Mutating a nanobody against a Rheinheimera STAS domain

The starting design is a 113-residue nanobody that sits against a mostly helical face of a STAS domain-containing protein from Rheinheimera, touching it with all three CDR loops. The structures and binding effects described here are model predictions, so experiments might show something different.

Target sequence: MSVQITPKADFLVVEFGHDLTIFTVRDCYEALKKLTSMTMEKVILDLSAVNDFDSSGVQLVLWVMQHHKDKNFTLTHSENPAVSRVFQLYSLDFTSDAAAI

Starting nanobody: QVQLQESGGGLVQAGGSLRLSCAASGNLSDLLAVGWYRQAPGKEREFVAAIFAFGLTKYADSVKGRFTISRDNAKNTVYLQMNSLKPEDTAVYYCASFFGDYWGQGTQVTVSS

Co-folded model of the target and the binder:
């Protein structure tokens, strides 16, 4: 399972699987298109389970936030070493988002 | 929904250059990635190059250093600059969304020795 979207009371949780790479990003892309039909404004992108992450994963994360500008995205567990090393190569820092929920 | 249309193919001598264009009918930024594929007679279609919405590029090993993919958001167009062409680059070149949802009709590239 590459990604799972779970509705909560007033927000959505997007849980990525172990691999967020060129080999899985298509499945994630297709699943995340469903956010267009969902009315909740707050979305948590949960990276806690990610063990393998590459540049295409970065592209997907940036794309989903840009494509759904009507949503408020928060990344959690972006300090996960598998993920944070790759974000640092792109000069991206999402660690301040972790406290909000 | 996005429609893709290739142009710029033709006949060129080995060592020459061509630039292929892929014009999109929708907002190109709505696609996660756009790519070029090619198919020579009697062979399977193969990946050539792709460009993601935020600038990541990927190339097949056979074209690295010779081909450059780029995009122009203002013109809603993706380009494939092909340099140092070889006879084995002869194929029909297709522009496609990288994950295969939308395909162009193809443009012929022929490299003579």
């Amino acid at each position: 399972m590459s990604v799972q979207i779970t509705p909560k009371a007033d927000f959505l949780v997007v849980e990525f699987g172990h691999d967020l790479t060129i080999f899985t990003v298509r499945d994630c892309y297709e699943a995340l298109k469903k956010l267009t039909s969902m009315t909740m404004e707050k979305v948590i992108l949960d990276l806690s389970a990610v063990n393998d992450f590459d540049s295409s994963g970065v592209q997907l994360v940036l794309w989903v936030m840009q494509h759904h500008k009507d949503k408020n995205f928060t990344l959690t567990h972006s300090e996960n070493p598998a993920v944070s090393r790759v974000f640092q190569l792109y000069s991206l820092d999402f660690t301040s988002d972790a406290a909000a929920i | 929904q996005v429609q893709l249309q290739e142009s710029g193919g033709g006949l060129v001598q080995a060592g020459g250059s061509l630039r292929l264009s892929c014009a999109a009918s929708g907002n190109l930024s709505d696609l996660l990635a756009v790519g070029w594929y090619r198919q020579a007679p009697g062979k399977e279609r193969e990946f050539v190059a792709a460009i993601f919405a935020f600038g990541l590029t990927k190339y097949a090993d056979s074209v690295k250093g010779r081909f450059t993919i780029s995009r122009d958001n203002a013109k809603n167009t993706v380009y494939l600059q092909m340099n140092s062409l070889k006879p084995e680059d002869t194929a029909v070149y297709y522009c496609a969304s990288f994950f295969g949802d939308y395909w162009g009709q193809g443009t012929q590239v022929t490299v003579s020795s």

Residues are numbered sequentially along each chain, without an antibody numbering scheme. In CDR1, the nanobody's Leu32 nestles among the target's Tyr29, Gln59, Leu60 and Trp63, while Asp30 rests on target His67. CDR2 lays Phe52, Phe54 and Leu56 along the target helix running from Ser55 through Gln66. In CDR3, Phe98 meets target Ile22, Phe99 covers target Val25 and Arg26, and Asp101 forms a salt bridge with that arginine.

Each mutant is made from the best design so far, called the parent sequence, and is compared with it.

The prediction is that Phe99Ile weakens binding. In the parent sequence, this CDR3 phenylalanine lies against the target's Val25 and Arg26, with a backbone hydrogen bond to the arginine. The mutant has no reliable pose, so its contacts are unknown. Isoleucine is also hydrophobic, but its short, branched shape probably covers this surface less well than a flat ring. Phe99 stays.

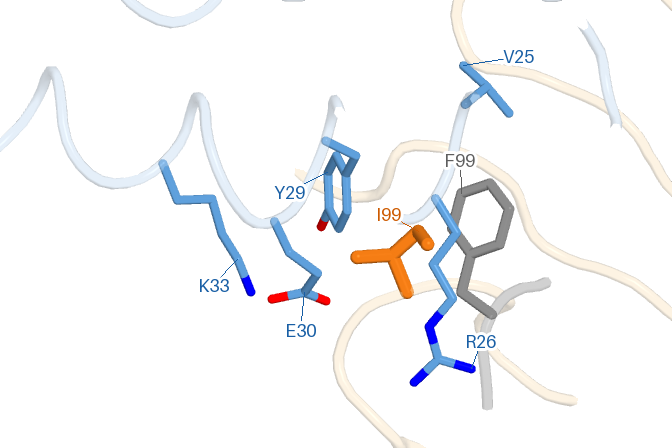
Phe99Ile is overlaid on the earlier pose near target Val25, Arg26 and Tyr29, with the old side chain gray, the new one orange and target residues blue. Here and below, any dashes link polar atoms that lie close in one sampled model; a bond that most other predictions lack is treated as absent in the text.

Relative to the parent sequence, Phe52Tyr weakens the predicted association with the target. The original CDR2 ring presses against target Ser56 and Gln59, and the tyrosine version cannot be placed with confidence. The only addition is a hydroxyl, which may lack either room or a hydrogen-bond partner to repay the cost of leaving water. The mutation is dropped.

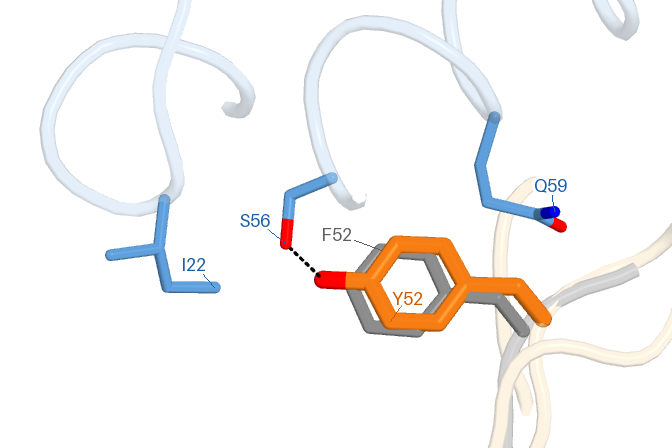
Phe52Tyr is shown with target Ile22, Ser56 and Gln59.

Here's my read on Leu32Trp: a loss in predicted affinity. The CDR1 leucine fits between target Tyr29, Gln59, Leu60 and Trp63, whereas the mutant finds no convincing arrangement. This largely hydrophobic spot seems to be well filled already, and a bulky indole could push the surfaces apart. Leucine is retained.

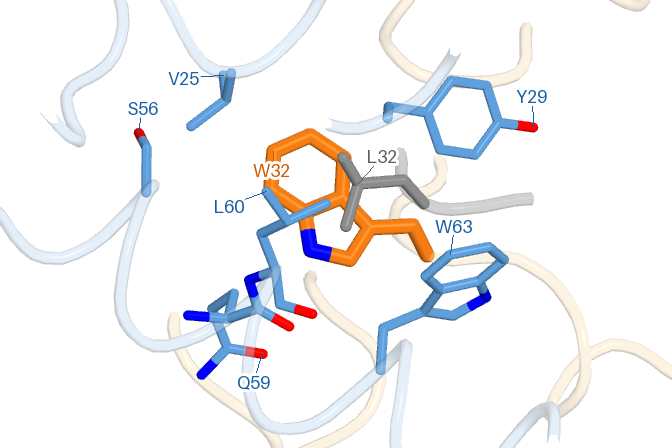
Leu32Trp appears among target Tyr29, Gln59, Leu60 and Trp63.

Phe54Leu is computed to be unfavorable for binding. The CDR2 phenylalanine spreads across target Leu62, Trp63 and Gln66 and has a backbone hydrogen bond to Gln59. The mutant's pose is too uncertain to inspect, but a smaller side chain would plausibly span less of the helix. The starting design remains the parent sequence.

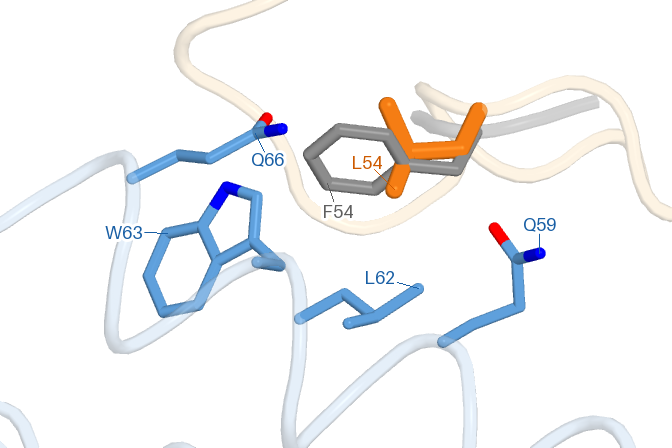
Phe54Leu is drawn beside target Gln59, Leu62, Trp63 and Gln66.

The expectation is that Lys58Tyr strengthens binding. Lysine at this CDR2 position has no lasting contact with the target, while tyrosine settles against Ile22 in a target loop. A fairly rigid ring probably gives that hydrophobic side chain a better partner than a flexible, charged chain does. Tyr58 joins the parent sequence.

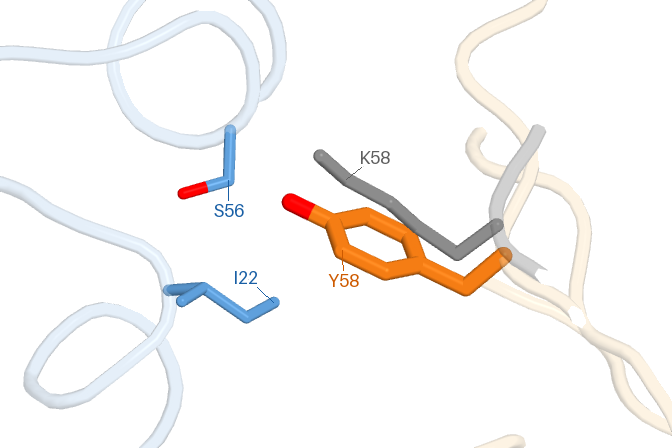
Lys58Tyr is shown with target Ile22 and Ser56.

Against this updated parent sequence, Phe98Arg weakens the modelled association. The CDR3 phenylalanine touches target Ile22, and with arginine no trustworthy pose emerges. A long, positively charged side chain may be hard to accommodate near that isoleucine, on a face that also carries the target's Arg26 and Lys33. The arginine is not kept.

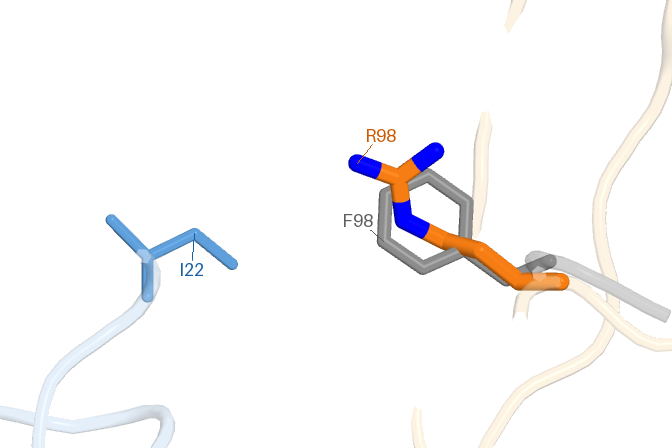
Phe98Arg appears next to target Ile22.

For Phe99Trp, the predictions point to a gain in affinity. In the current parent sequence, Phe99 contacts target Tyr29 as well as Val25 and Arg26. Tryptophan keeps those partners and the backbone hydrogen bond to Arg26, so no new contact explains the gain. Its broader ring system may simply cover the same patch more fully. Trp99 is carried forward alongside Tyr58.

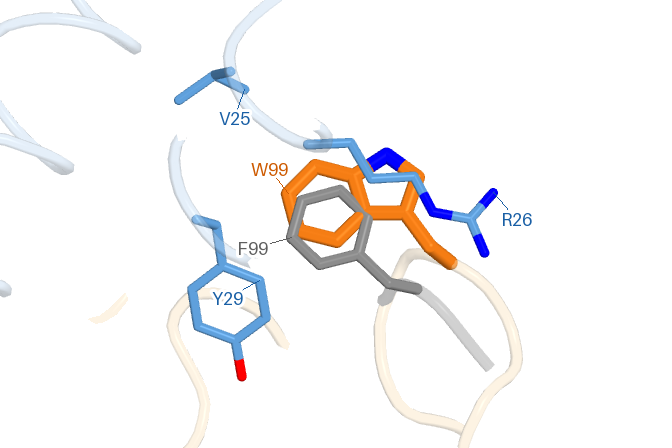
Phe99Trp is drawn with target Val25, Arg26 and Tyr29.

Trp99Tyr is predicted to be unfavorable for binding. Tyrosine still leans on target Arg26 and Tyr29, but it loses the Val25 contact and the backbone hydrogen bond. Taken with the isoleucine and phenylalanine results, this suggests that the site rewards a wide, mostly nonpolar aromatic surface. Tryptophan stays.

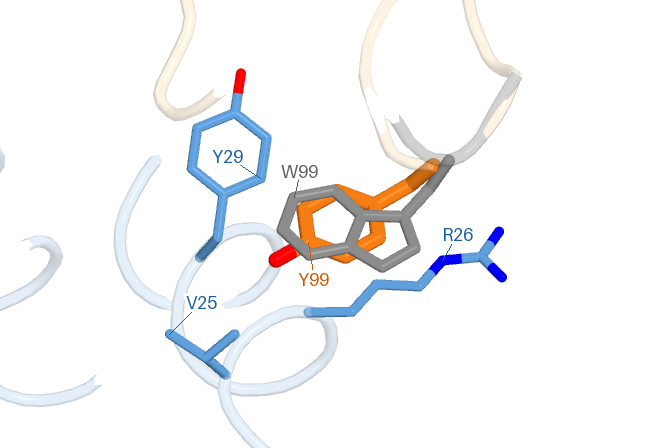
Trp99Tyr is shown against target Val25, Arg26 and Tyr29.

The prediction for Asp30Pro is that it greatly weakens binding. In this parent sequence, the CDR1 aspartate touches and hydrogen-bonds to target His67, and it has a backbone hydrogen bond to target Tyr29. The proline mutant cannot be positioned reliably. Proline removes the carboxylate, but it also lacks a backbone NH and restricts the chain's angles, so it may distort the loop as a whole. Asp30 is retained.

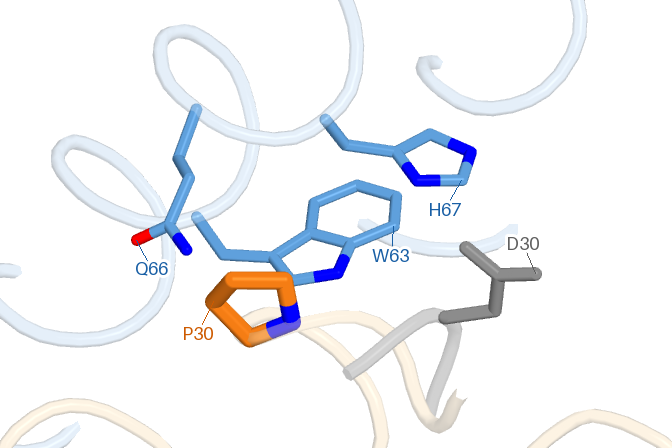
Asp30Pro is overlaid on the earlier pose near target Trp63, Gln66 and His67.

Compared with the parent sequence, Leu32Pro sharply weakens the computed association. Leucine's seat among target Tyr29, Gln59, Leu60 and Trp63 gives way to an unresolved pose. Proline probably reaches too little of this surface and may bend CDR1 as well. Since tryptophan also fares poorly, the position appears to need a particular size and shape, and leucine stays.

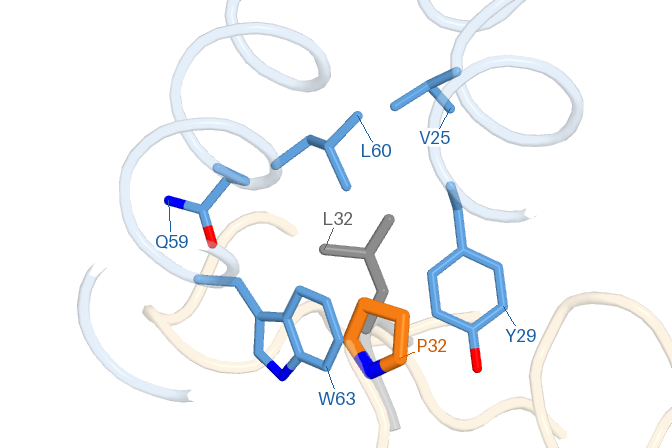
Leu32Pro appears among target Tyr29, Gln59, Leu60 and Trp63.

Phe54Leu comes up again, now with Tyr58 and Trp99 in place, and reads as a loss in predicted affinity. This time the contacts can be inspected. Leucine keeps the backbone hydrogen bond to target Gln59 and still touches Leu62, but it no longer reaches Trp63 or Gln66. Nearby, the nanobody's Gly55 gains a backbone hydrogen bond to target Gln59, while its Leu32 loses contact with that residue. The extra bond apparently does not make up for the lost packing, so Phe54 remains.

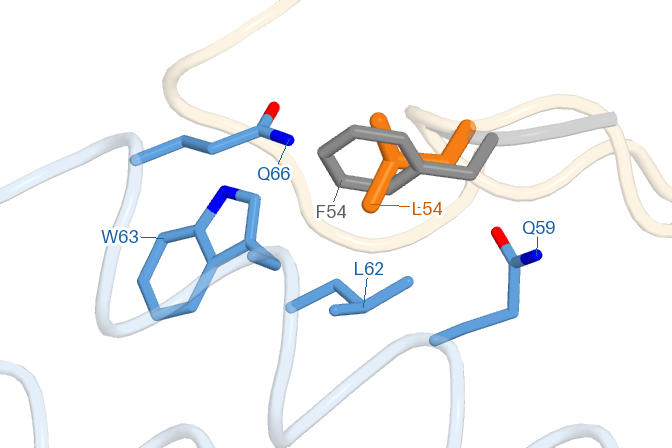
Phe54Leu is shown with target Gln59, Leu62, Trp63 and Gln66.

Phe52Thr is strongly unfavorable for modelled binding. The phenylalanine now touches target Ile22 in addition to Ser56 and Gln59, bridging a loop and a helix. Threonine yields no dependable pose and is probably too small and polar to do that job. Together with the tyrosine result, this argues for a plain hydrophobic ring, which the parent sequence keeps.

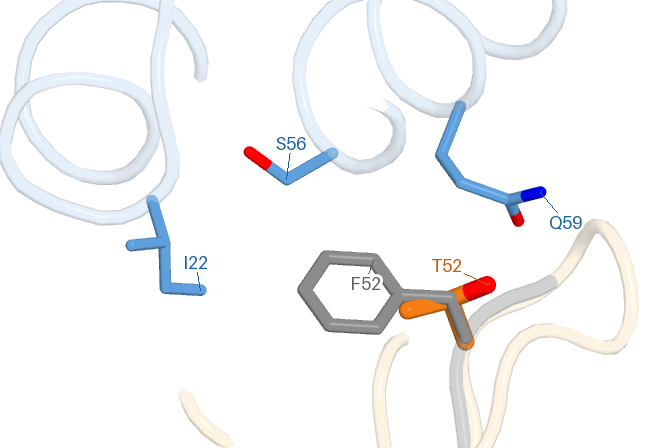
Phe52Thr is overlaid on the earlier pose beside target Ile22, Ser56 and Gln59.

Tyr58Trp is expected to weaken binding by a wide margin. Both rings lie against target Ile22, so the contacts do not explain the drop. The indole might fit awkwardly, or the tyrosine hydroxyl might matter in some less obvious way. Enlarging a ring helps at position 99, but that lesson does not transfer here, and Tyr58 stays.

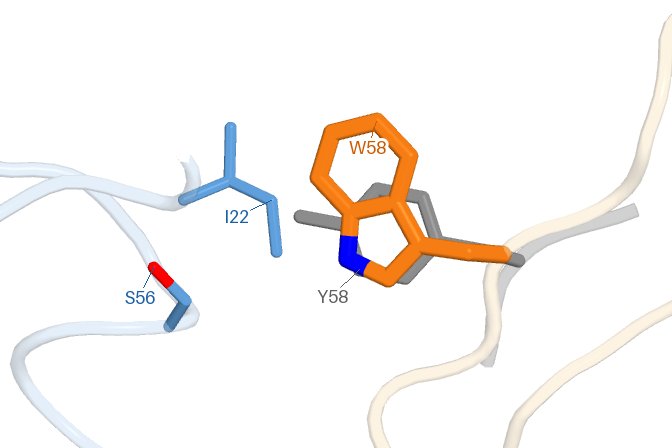
Tyr58Trp is drawn near target Ile22 and Ser56.

Relative to the parent sequence, Asp101Arg loosens the predicted association. The CDR3 aspartate has mixed surroundings, forming a salt bridge with target Arg26 while sitting close to the negative charge of Glu30. Arginine could in principle pair with that glutamate, but it makes no consistent target contact. The reversal seems to give up a useful attraction without establishing another, and Asp101 is kept.

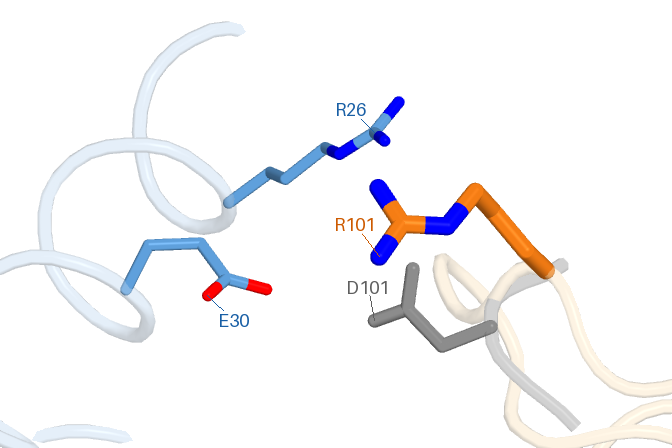
Asp101Arg appears with target Arg26 and Glu30.

Here's my read on Phe98Asn: a large gain in predicted affinity. In this parent sequence, the phenylalanine only grazes target Ile22. Asparagine instead sits against target Tyr29 and hydrogen-bonds to it. A small, neutral amide seems to suit a space where the ring contributes little and the long, charged arginine fares badly.

The effects spread across the interface. The nanobody's Phe52 picks up target Val25, its Phe54 adds packing against Gln59, and its Asp101 gains a hydrogen bond to Tyr29. In exchange, the nanobody's Ser29 loses a backbone hydrogen bond to target Trp63, and its Asp30 lets go of His67. The benefit may therefore come partly from the whole binder settling differently. Asn98 enters the parent sequence.

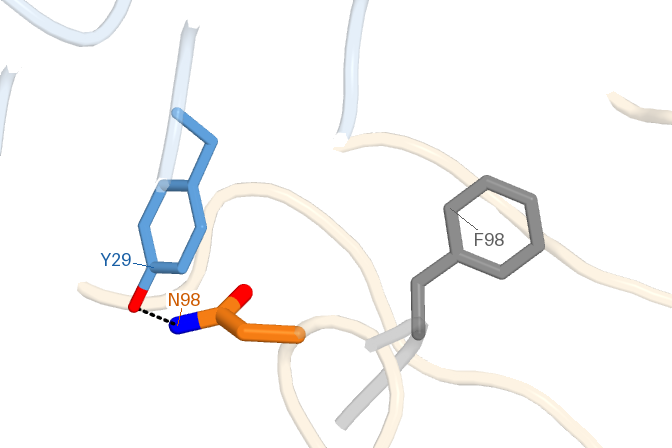
Phe98Asn is shown beside target Tyr29, with the old binder overlaid on the new pose.

Leu28Ile is roughly neutral for predicted binding. Neither side chain at this CDR1 position holds a contact with the target, and the two are alike in size and hydrophobicity, which probably explains the lack of effect. With no clear advantage to the mutant, Leu28 stays.

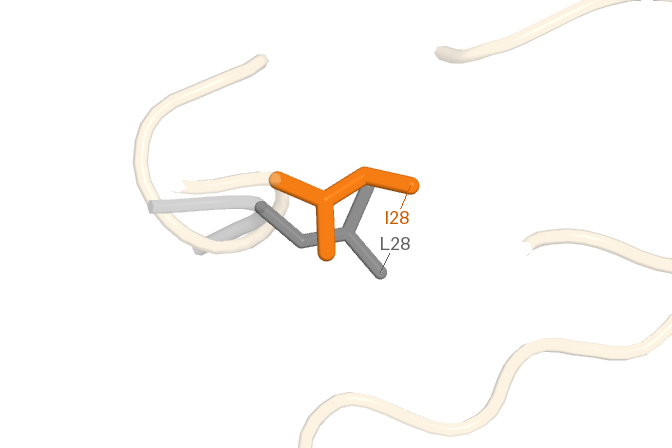
Leu28Ile is shown with no target residue close enough to draw.

The prediction is that Phe54Met weakens binding substantially. Phenylalanine now contacts target Gln59, Leu62, Trp63, Gln66 and Ile101. Methionine preserves the backbone hydrogen bond and the packing against Gln59 and Leu62 but loses the rest, and the nanobody's Leu56 also slips away from Gln59. As with leucine, a hydrophobic chain appears unable to replace the ring's broad face. The mutation is dropped.

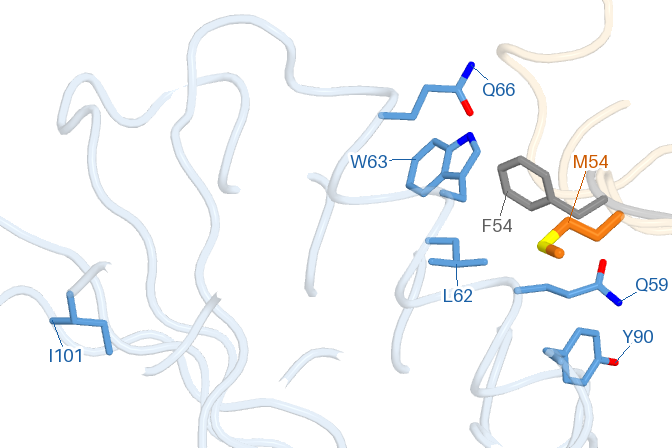
Phe54Met is drawn among target Gln59, Leu62, Trp63, Gln66 and Ile101.

The best design overall carries Lys58Tyr, Phe98Asn and Phe99Trp. It is predicted to bind far better than the starting nanobody, and its interface is modelled with confidence.

Final nanobody: QVQLQESGGGLVQAGGSLRLSCAASGNLSDLLAVGWYRQAPGKEREFVAAIFAFGLTYYADSVKGRFTISRDNAKNTVYLQMNSLKPEDTAVYYCASNWGDYWGQGTQVTVSS

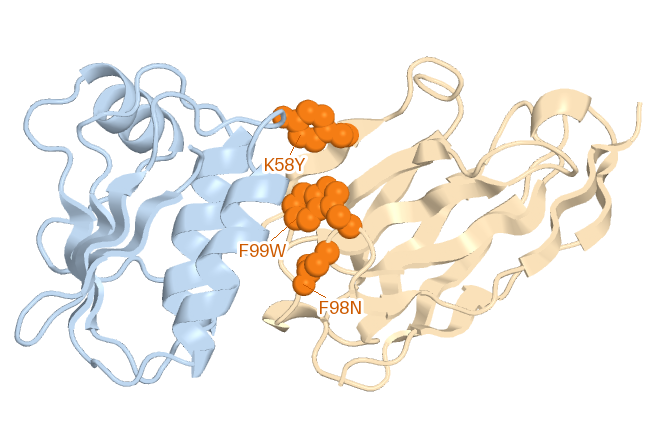
The final complex has the target in pale blue and the nanobody in pale orange, with side chains that differ from the start as orange spheres.

Against this target, the predictions favor closely fitted hydrophobic side chains along the helix that carries Gln59 and Trp63. On the nanobody, that means leucine at 32 and phenylalanine at 52 and 54, supported by Leu56, whose alternatives are untested. They also favor tyrosine at 58 against target Ile22, and tryptophan at 99 across target Val25, Arg26 and Tyr29.

Around the target's Tyr29, the predictions also reward short polar side chains. The nanobody's Asn98 and Asp101 both hydrogen-bond to it, and in the final design the aspartate forms its salt bridge with target Lys33, although Glu30 remains close.

The changes to avoid, by these predictions, are proline at nanobody positions 30 and 32, arginine at 98 and 101, and the loss of a ring at 52, 54 or 99. Extra size needs judging site by site: tryptophan is favored at 99 but disfavored at 32 and 58, and at 52 even an added hydroxyl lowers the predicted affinity.